# Case study: a minibinder for an ACT domain-containing protein from Rhodospirillaceae

The target is the ACT domain-containing protein from Rhodospirillaceae; the chain used here may be one domain of it.

Target sequence: MVLLEASTRRGFHEAVHDIAEAINAAGGWVVTHQFFSNRLASIAFELPARELAAFAAALGDLGVTLHQPVPDRGTEATEIAVQLSITFVQDGPDIRRDVPAFG

Starting design, a minibinder of 74 residues: GRYVRLNEKAEFPNPDDPDNPNFVFLNARIDLETFEIPAPSLYVGSSDEMLEAIEKFEVRVEALREALKAKAAQ

Computed backbone of the complex, before any changes:
């Protein structure tokens, strides 16, 4: 399992949507997710190991900054589990929102 | 492995922030060897319409799984 930590200045809804799109584009599959207000998201997913580096680059293009390098898995087709934790850095002091129930 | 995939997405109104719709990403993979279906799908927001969409998707996935099982038994 690969543990990734990231942060973004993008809004919660927009960034989570785009991260989900990027996971799907990499041939990935979300296993579970957990949201803690609009400040922290944790997404567990699987993808082909060979797609990990391209997925990491896609996150950077989306304004989601990874806090660590990701391993190059070459041409491995084996699916790997990833736990991605994203901190949402916001400039406004008065952010209020409800976090949805996990289903 | 060999899988059949269903992918759907839908957006729903977010009255607290209309520029940021609520959404579901509905994903399922059916394993063609075992016919197991891993657990579902990422979503942000909560409404009766979103819950209905998730339930309808799960019904469609189960129906497809049963059809694939029946086809494989021929």
């Amino acid at each position: 399992m690969v543990l990734l930590e990231a942060s973004t200045r993008r809004g919660f809804h927009e960034a989570v949507h785009d991260i989900a799109e990027a996971i799907n584009a990499a041939g990935g599959w979300v296993v579970t997710h957990q949201f803690f207000s609009n400040r922290l998201a944790s997404i567990a997913f699987e993808l082909p190991a060979r797609e990990l580096a391209a997925f990491a680059a896609a996150l950077g293009d989306l304004g989601v900054t990874l806090h660590q390098p990701v391993p190059d898995r070459g041409t491995e087709a084996t699916e790997i589990a990833v736990q991605l934790s994203i901190t949402f850095v916001q400039d406004g002091p008065d952010i209020r929102r409800d976090v949805p129930a996990f289903g | 492995g060999r899988y059949v995939r269903l992918n759907e997405k839908a957006e729903f109104p977010n009255p607290d922030d209309p520029d940021n719709p609520n959404f579901v990403f509905l994903n399922a993979r059916i394993d063609l060897e075992t016919f197991e279906i891993p657990a579902p799908s990422l979503y942000v927001g909560s409404s009766d319409e979103m819950l209905e969409a998730i339930e309808k998707f799960e019904v469609r996935v189960e129906a497809l799984r049963e059809a694939l099982k029946a086809k494989a038994a021929q």

The structures described below, and every gain, loss or absence of change in binding, are computational estimates, not measurements.

1. Tyr43→Met, a substitution in the binder's strand 3, gives a mutant that is predicted to bind more weakly than the starting design, which remains the best design so far. In the starting design, Tyr43 packs against the target's His33, Ala101 and Phe102. Its side chain also hydrogen-bonds to the backbone of the target's Ala101 and Gly103, while its own backbone bonds to His33. The model does not settle on a reliable placement for the methionine mutant, so there are no new contacts to compare. Methionine is greasy and flexible but has neither the aromatic ring nor the hydroxyl of tyrosine, and losing both probably contributes to the weaker prediction.

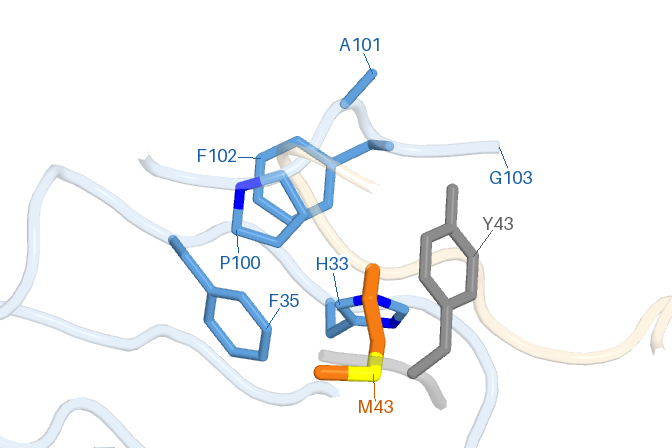
Tyr43→Met, with the old side chain in gray, the new one in orange and the target's His33, Phe35, Pro100, Ala101, Phe102 and Gly103 in blue; the mutant is laid onto the earlier design's pose. Dashes in these pictures mark polar contacts in a single prediction; a bond that most other predictions lack is treated as absent in the text.

2. Leu51→Lys, in the binder's helix 1, scores below the starting design and is not carried forward. Leu51 makes no steady contact with the target, so no lost interaction across the interface can account for the result. The mutant also lacks a dependable modelled position on the target. One possible reading is that the leucine supports the binder's own fold, where a long, charged lysine would be less welcome than a nonpolar side chain. That is an inference, since the interface contacts themselves say nothing about it.

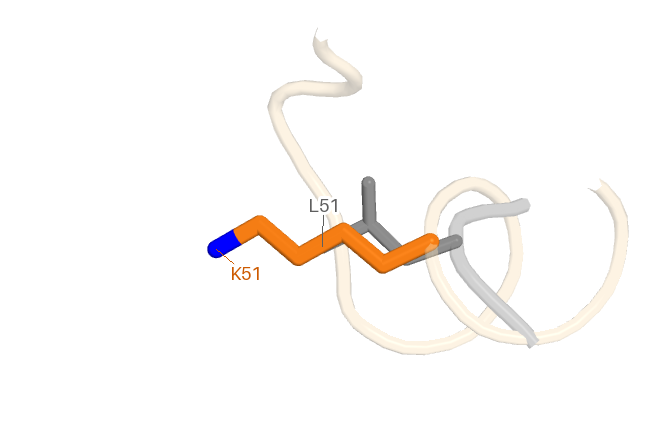
Leu51→Lys, with the mutant laid onto the earlier design's pose and no target residue close enough to be drawn.

3. Phe25→Lys, in the binder's strand 2, is predicted to bind more weakly, so the starting design is still the best. Phe25 packs its ring against the target's His17, Ala20 and Glu21. With lysine there, the model finds no binding position it can support with confidence. A positive charge might have been expected to suit the target's acidic Glu21, yet the prediction shows no such compensation. The likely cost is the replacement of a nonpolar aromatic side chain by a charged, flexible one at a position that works by packing.

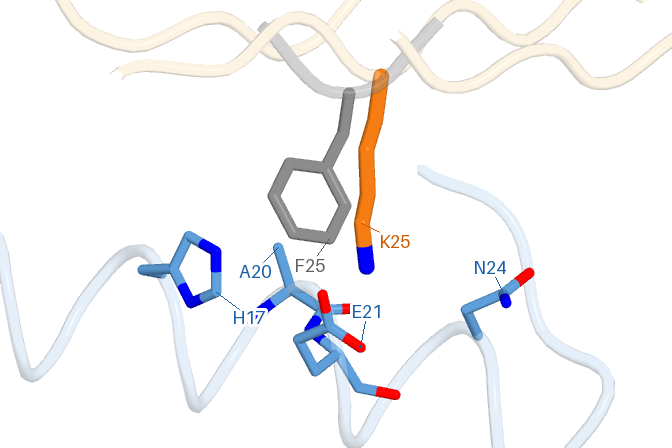
Phe25→Lys, shown with the target's His17, Ala20, Glu21 and Asn24.

4. Asn22→Asp, also in the binder's strand 2, scores above the starting design and becomes the best design so far. The direct contacts do not make the reason obvious. Asn22 hydrogen-bonds to the target's His13, whereas Asp22 only grazes that histidine. Elsewhere, the backbone of the binder's Gly45 gains a hydrogen bond with the backbone of the target's Ala101. Against that, the binder's Leu42 loses its packing on the target's Ala20 and Ile43, and the binder's Tyr43 loses its packing on the target's His33. The substitution swaps a neutral side chain for a negative one of nearly the same size. A negative charge near a histidine, which can carry a positive charge, may be favorable even without a steady bond, but this remains a tentative explanation.

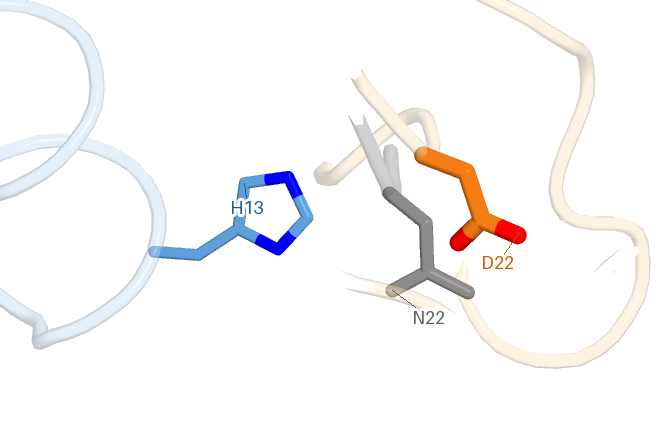
Asn22→Asp, shown with the target's His13.

5. Phe25→Tyr, tested in the design that now carries Asp22, is predicted to bind far more weakly and is dropped. The change looks conservative, because tyrosine keeps the aromatic ring and adds one hydroxyl. Phe25 still packs on the target's His17, Ala20 and Glu21 in the best design so far, but the tyrosine mutant has no trustworthy modelled placement. Since the ring is retained, the added size and polarity of the hydroxyl are the likely problem. Together with the lysine result, this suggests that position 25 needs a side chain that is both aromatic and nonpolar.

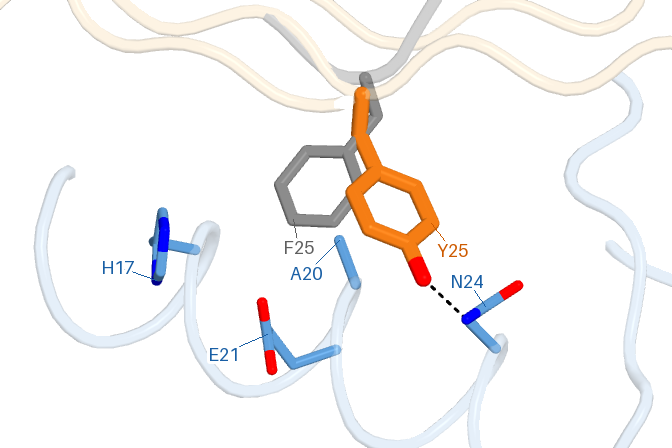
Phe25→Tyr, shown with the target's His17, Ala20, Glu21 and Asn24.

6. Tyr43→Glu, in the binder's strand 3, scores below the best design so far, which stays unchanged. In that design, Tyr43 packs on the target's Phe102 and Gly103. Glu43 leaves both and makes only passing contact with the target's His33 and Phe35. The binder's Asn27 gains packing on the target's Trp29, but the backbone hydrogen bond between the binder's Gly45 and the target's Ala101 disappears. Glutamate replaces an aromatic surface with a shorter, negatively charged side chain, a poor substitute for packing against Phe102. The loss of tyrosine's contacts therefore fits the weaker prediction.

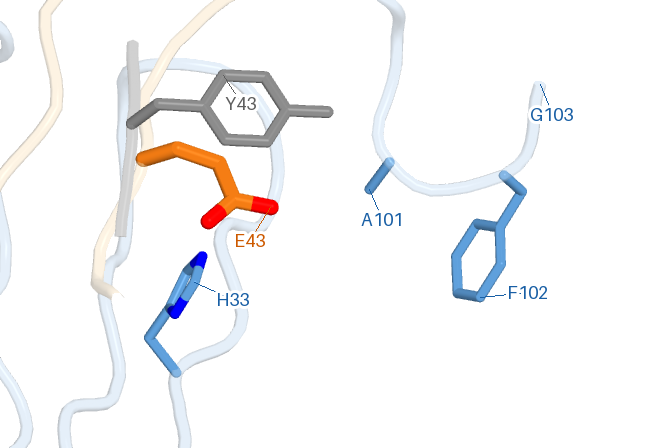
Tyr43→Glu, shown with the target's His33, Ala101, Phe102 and Gly103.

7. Pro40→Ser, in the loop leading into the binder's strand 3, is predicted to bind more tightly and is carried forward as the new best. Pro40 has only slight contact with the target's Val31. Ser40 forms a backbone-to-backbone hydrogen bond with the target's Val30, and its side chain bonds to the backbone of Val31. Nearby, the binder's Pro38 now packs on the target's Trp29, Leu42 on Ile43 and Tyr43 on His33. There are losses too: the binder's Arg29 gives up its salt bridge with the target's Glu46, Leu42 its packing on Phe35, and Gly45 its backbone bond with Ala101. Serine's small hydroxyl offers a polar group that proline lacks, and the new hydrogen bonds along the target's strand probably help explain the gain.

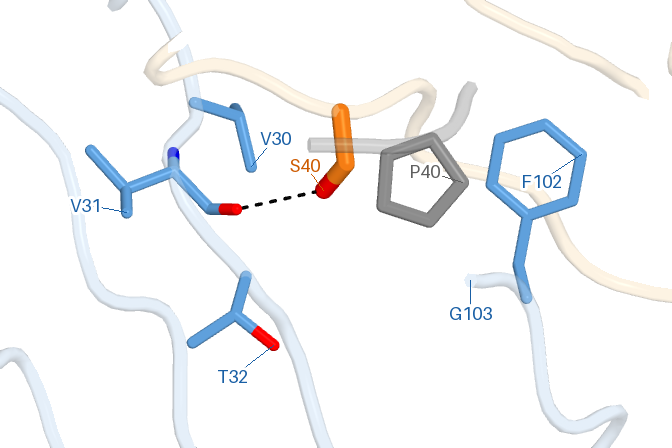
Pro40→Ser, shown with the target's Val30, Val31, Thr32, Phe102 and Gly103.

8. Tyr43→Met, now tried alongside Asp22 and Ser40, again scores below the best design so far and is set aside. Tyr43 packs on the target's His33 in this background, while Met43 only brushes His33 and Phe35. Several contacts appear elsewhere: the binder's Glu11 bonds to the target's His17, Asp22 bonds to His13, and Asn27 packs on Trp29. Others vanish, including Asn27's bond to the backbone of the target's Val30, the packing of the binder's Ala39 on Trp29, and Ser40's backbone-to-backbone bond with Val30. The new contacts do not rescue the prediction. Methionine is nonpolar, so greasiness alone does not seem to replace what tyrosine provides here.

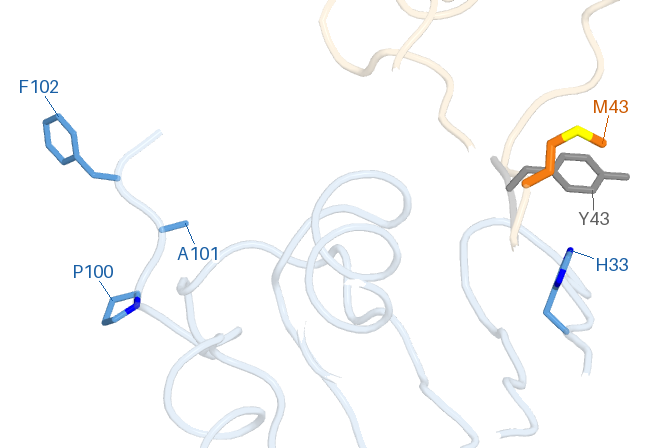
Tyr43→Met in the design carrying Asp22 and Ser40, shown with the target's His33, Pro100, Ala101 and Phe102.

9. Phe23→Tyr, in the binder's strand 2, is predicted to bind more tightly and joins the best design so far. Phe23 packs on the target's His13, Val16 and His17. Tyr23 keeps all three contacts, and its side chain adds hydrogen bonds to the backbone of His13 and His17. The backbone of the binder's neighboring Pro21 also gains a hydrogen bond to His13. The simplest inference is that the ring preserves the packing while the added hydroxyl finds polar partners on the target's helix. The same chemical change that is predicted to be so harmful at position 25 is favorable two residues away, which shows how strongly its value depends on the surroundings.

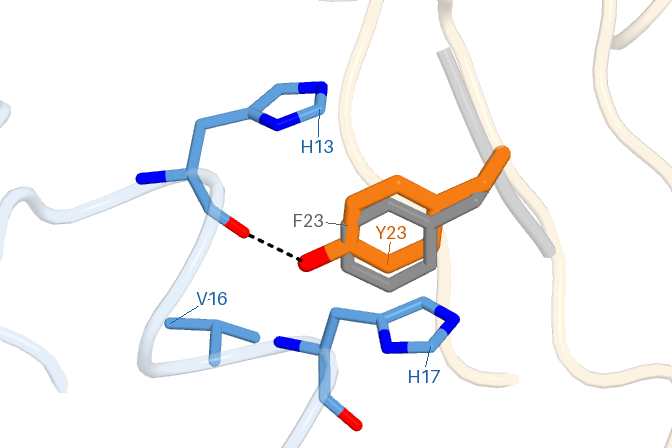
Phe23→Tyr, shown with the target's His13, Val16 and His17.

10. Phe25→Asp, back at the nonpolar contact in strand 2, scores far below the best design so far and is rejected. Phe25 packs on the target's His17, Ala20 and Glu21, and the aspartate mutant has no modelled binding position that can be relied on. Aspartate is small and negatively charged, so it cannot supply the lost aromatic surface. It would also bring a negative charge toward the target's Glu21, which carries the same charge. Loss of nonpolar packing is the explanation shared with the lysine mutant; repulsion from Glu21 may add to it here.

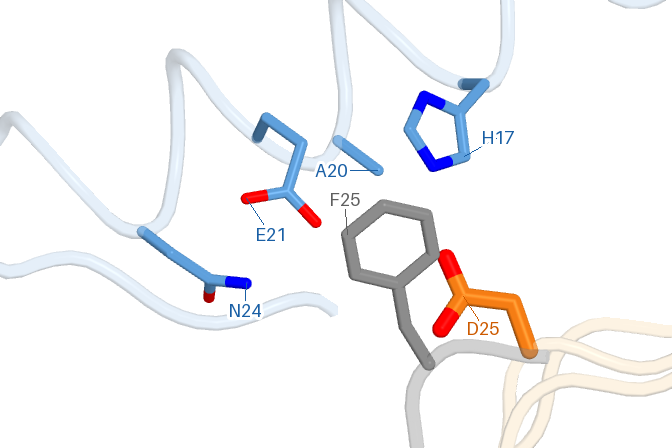
Phe25→Asp, shown with the target's His17, Ala20, Glu21 and Asn24.

11. Pro38→Glu, in a loop of the binder, leaves predicted binding essentially unchanged, and the best design so far keeps its proline. Both side chains pack on the target's Trp29. Around them, the side chain of the binder's Ser40 trades a bond to the backbone of the target's Val31 for one to the backbone of Val30, while the binder's Asn27 loses its bond to Val30's backbone. The retained packing on Trp29 is consistent with the neutral result. This position seems to tolerate a change from a compact nonpolar residue to a longer charged one.

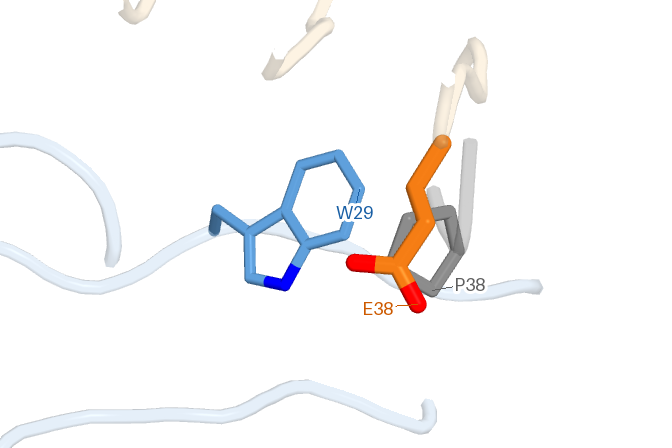
Pro38→Glu, shown with the target's Trp29.

12. Tyr43→Met, this time in the presence of Tyr23, once more is predicted to bind more weakly and is not kept. Tyr43's packing on the target's His33 is reduced to faint contact with His33 and Phe35. The binder's Lys9 gains a hydrogen bond to the target's His17 and Asp22 gains one to His13, but Asn27 loses its bond to the backbone of Val30. The preference for tyrosine over methionine thus holds across three backgrounds. It is best read as a preference for the whole tyrosine side chain, since methionine removes the ring and the hydroxyl together.

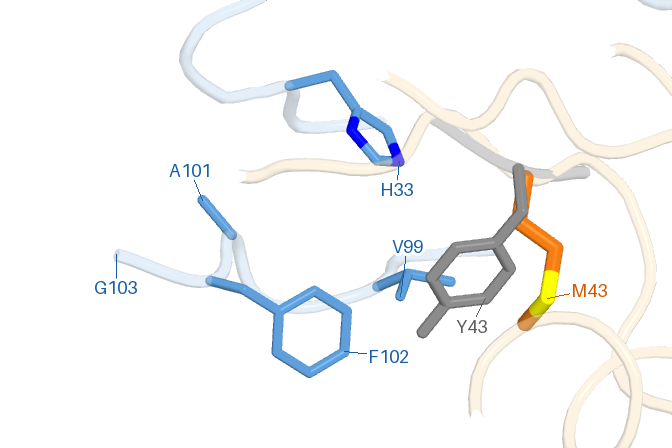
Tyr43→Met in the design carrying Tyr23, shown with the target's His33, Val99, Ala101, Phe102 and Gly103.

13. Ser41→Ala, in the loop just before strand 3, scores below the best design so far, so serine stays. The contacts do not explain this well. Residue 41 uses its backbone, not its side chain, to hydrogen-bond to the target's His33, and that bond survives in the mutant. The other changes are the ones seen with Glu38: Ser40 shifts its bond from the backbone of the target's Val31 to that of Val30, and Asn27 loses its bond to Val30. Because those same shifts accompany a neutral result there, they are weak evidence for a cause here. Alanine lacks serine's hydroxyl, but no contact with the target shows what that hydroxyl contributes.

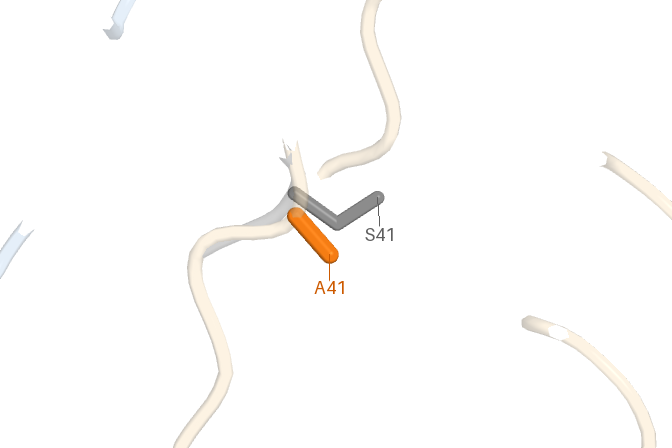
Ser41→Ala, with no target residue close enough to be drawn.

14. Glu8→Gly, in the binder's strand 1, is predicted to bind more tightly and becomes the best design so far. Neither glutamate nor glycine makes a steady contact with the target, and no other change in contacts accompanies the substitution. The improvement is therefore unexplained by the interface. Glycine removes both a negative charge and a side chain, but which of these matters, if either does, cannot be told. Glycine is also flexible and often a poor choice within a strand, so the result should not be turned into a general rule.

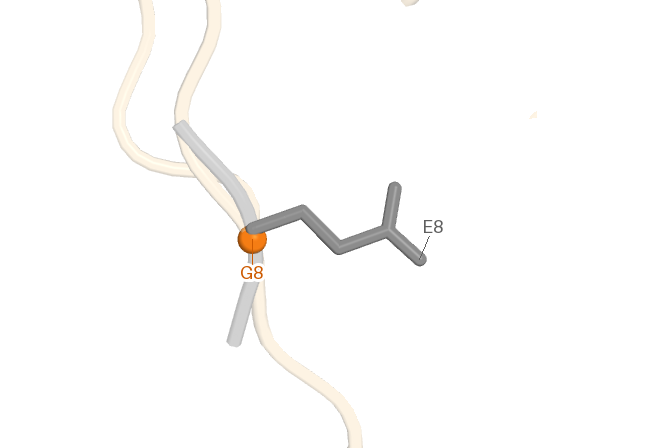
Glu8→Gly, with no target residue close enough to be drawn.

15. Tyr23→Phe, which reverses an earlier substitution while keeping Gly8, scores far below the best design so far, and Tyr23 is retained. Phe23 still packs on the target's His13, Val16 and His17. What disappears is the pair of side-chain hydrogen bonds to the backbone of His13 and His17. No other contact change is seen, so this is an unusually clean comparison: the ring remains and only the hydroxyl goes. The prediction supports the inference that this hydroxyl contributes substantially to the modelled interface.

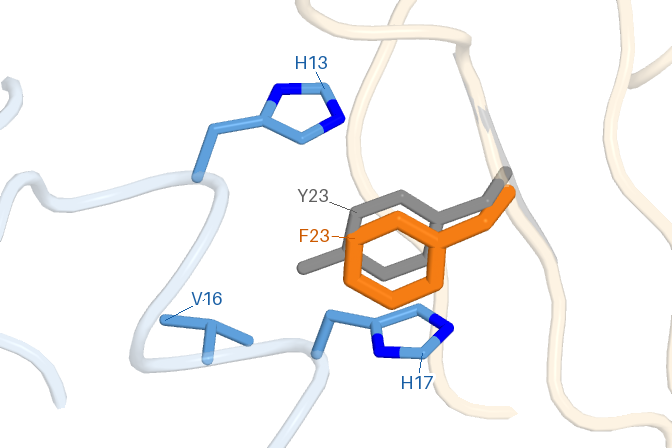
Tyr23→Phe, shown with the target's His13, Val16 and His17.

16. Leu42→Val, in the binder's strand 3, is predicted to bind far more weakly and is discarded. Leu42 packs on the target's Val30, His33 and Ile43, whereas Val42 keeps only Val30. Both side chains are nonpolar, so the difference lies in size and shape rather than charge. Valine is shorter and probably leaves part of the nonpolar surface unfilled. Preserving hydrophobicity is not enough when the side chain no longer reaches its neighbors.

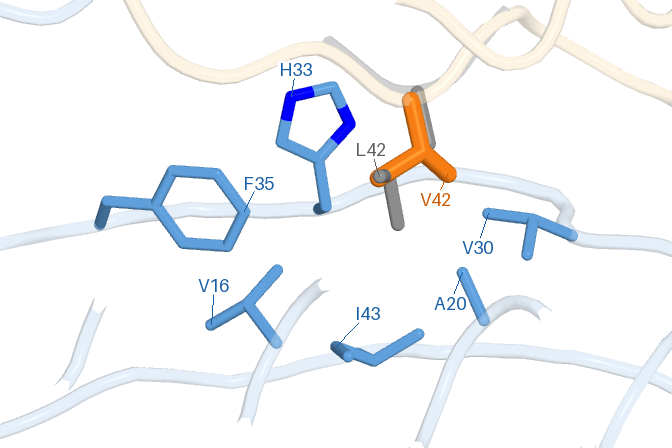
Leu42→Val, shown with the target's Val16, Ala20, Val30, His33, Phe35 and Ile43.

17. Leu42→Tyr, at the same position, also scores far below the best design so far, which continues with leucine. Here the contacts increase: Tyr42 packs on the target's Val16, Ala20, Val30, His33, Phe35 and Ile43, and its side chain bonds to the backbone of Val16. The backbone of the binder's Tyr43 also gains a bond to His33. Yet the binder's Tyr23 loses its packing on Val16, and Val44 loses its packing on Phe12 and Val16. A plausible inference is that the bulky tyrosine crowds its neighbors out of good positions. More contacts at one residue need not mean a better predicted interface overall.

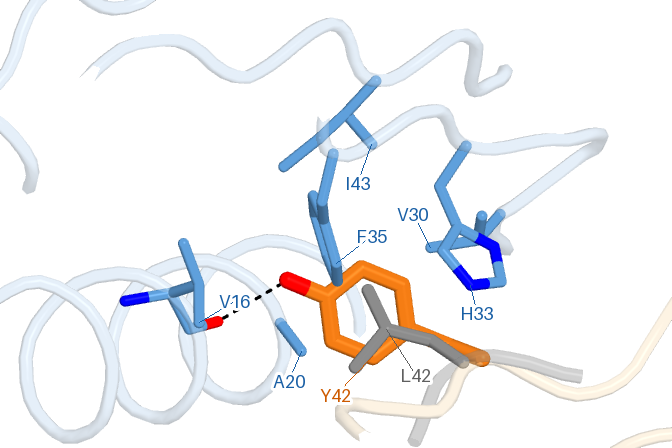
Leu42→Tyr, shown with the target's Val16, Ala20, Val30, His33, Phe35 and Ile43.

18. Tyr43→Arg, in the binder's strand 3, is predicted to bind far more weakly and leaves the best design so far in place. Arg43 exchanges tyrosine's packing on the target's His33 for marginal contact with His33 and Phe35. The binder's Lys9 gains packing on, and a hydrogen bond to, the target's His17. Ser40, however, loses its backbone-to-backbone bond with Val30 and its side-chain bond to Val31's backbone, gaining only a side-chain bond to the backbone of Val30. Val44 also stops packing on Phe12. Arginine is long enough to reach, but its positive charge and lack of an aromatic ring probably make it a poor replacement beside His33 and Phe35.

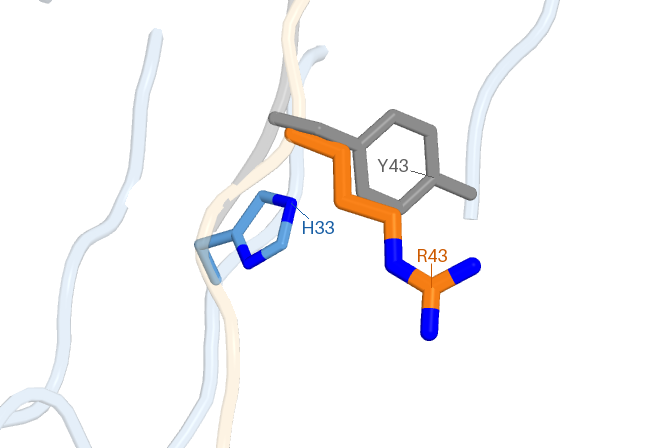
Tyr43→Arg, shown with the target's His33.

19. Tyr43→Trp, again at this position, scores far below the best design so far and is not adopted. Tyr43 packs on the target's His33, but the tryptophan mutant has no modelled placement firm enough to interpret. Tryptophan is aromatic, so a ring by itself does not satisfy this site. It is larger than tyrosine and lacks the same hydroxyl, and either difference could contribute. The prediction favors tyrosine's particular combination of size, aromaticity and polarity.

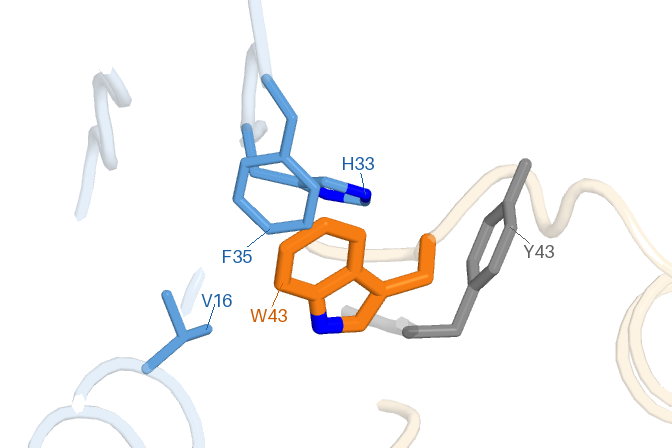
Tyr43→Trp, shown with the target's Val16, His33 and Phe35, and with the mutant laid onto the earlier design's pose.

The overall best is the design completed by Glu8→Gly. It carries Gly8, Asp22, Tyr23 and Ser40, and is predicted to bind far more tightly than the starting design.

Final design: GRYVRLNGKAEFPNPDDPDNPDYVFLNARIDLETFEIPASSLYVGSSDEMLEAIEKFEVRVEALREALKAKAAQ

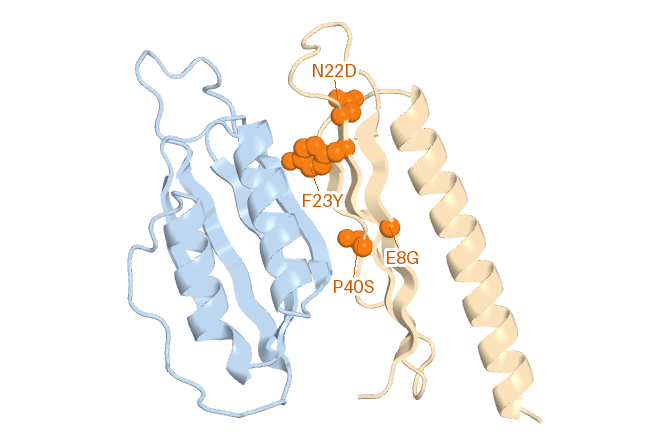
The whole final complex, with the target in pale blue, the binder in pale orange and the side chains that differ from the starting design as orange spheres.

What this target wants from a binder, as far as these predictions show, is a nonpolar core with polar groups placed precisely around it. At the target's helix, the binder's position 25 is best served by phenylalanine against His17, Ala20 and Glu21; lysine, aspartate and even tyrosine are disfavored. Position 23 favors tyrosine, whose ring packs on His13, Val16 and His17 while its hydroxyl side bonds to the helix backbone. The losses on returning to phenylalanine make this the best-supported polar contact in the series.

Along the target's strands, position 42 favors leucine: valine appears too small and tyrosine too large. Position 43 favors tyrosine near His33, with methionine, glutamate, arginine and tryptophan all predicted to be worse. Serine at position 40 is favored over proline, probably through its hydrogen bonds to Val30 and Val31. Position 38, against Trp29, appears more tolerant.

Other contacts in the final model suggest useful chemistry but are not tested by substitution. The binder's Lys9 and Arg29 form salt bridges with the target's Glu21 and Glu79, Asn20 hydrogen-bonds to His13, and Val44 packs among Phe12, His13, Val16 and Phe35. Positive side chains facing those acidic residues, and a small nonpolar one at position 44, are therefore reasonable to keep.

The predictions advise against placing charge in the nonpolar contacts at positions 25 and 43, and against judging a substitution by its number of contacts alone. They also favor caution away from the interface: Leu51 and Ser41 appear worth keeping, while Gly8 is favored over glutamate, though the contacts explain none of these effects. Aspartate at position 22 is likewise favored over asparagine, with its charge near His13 only a possible reason.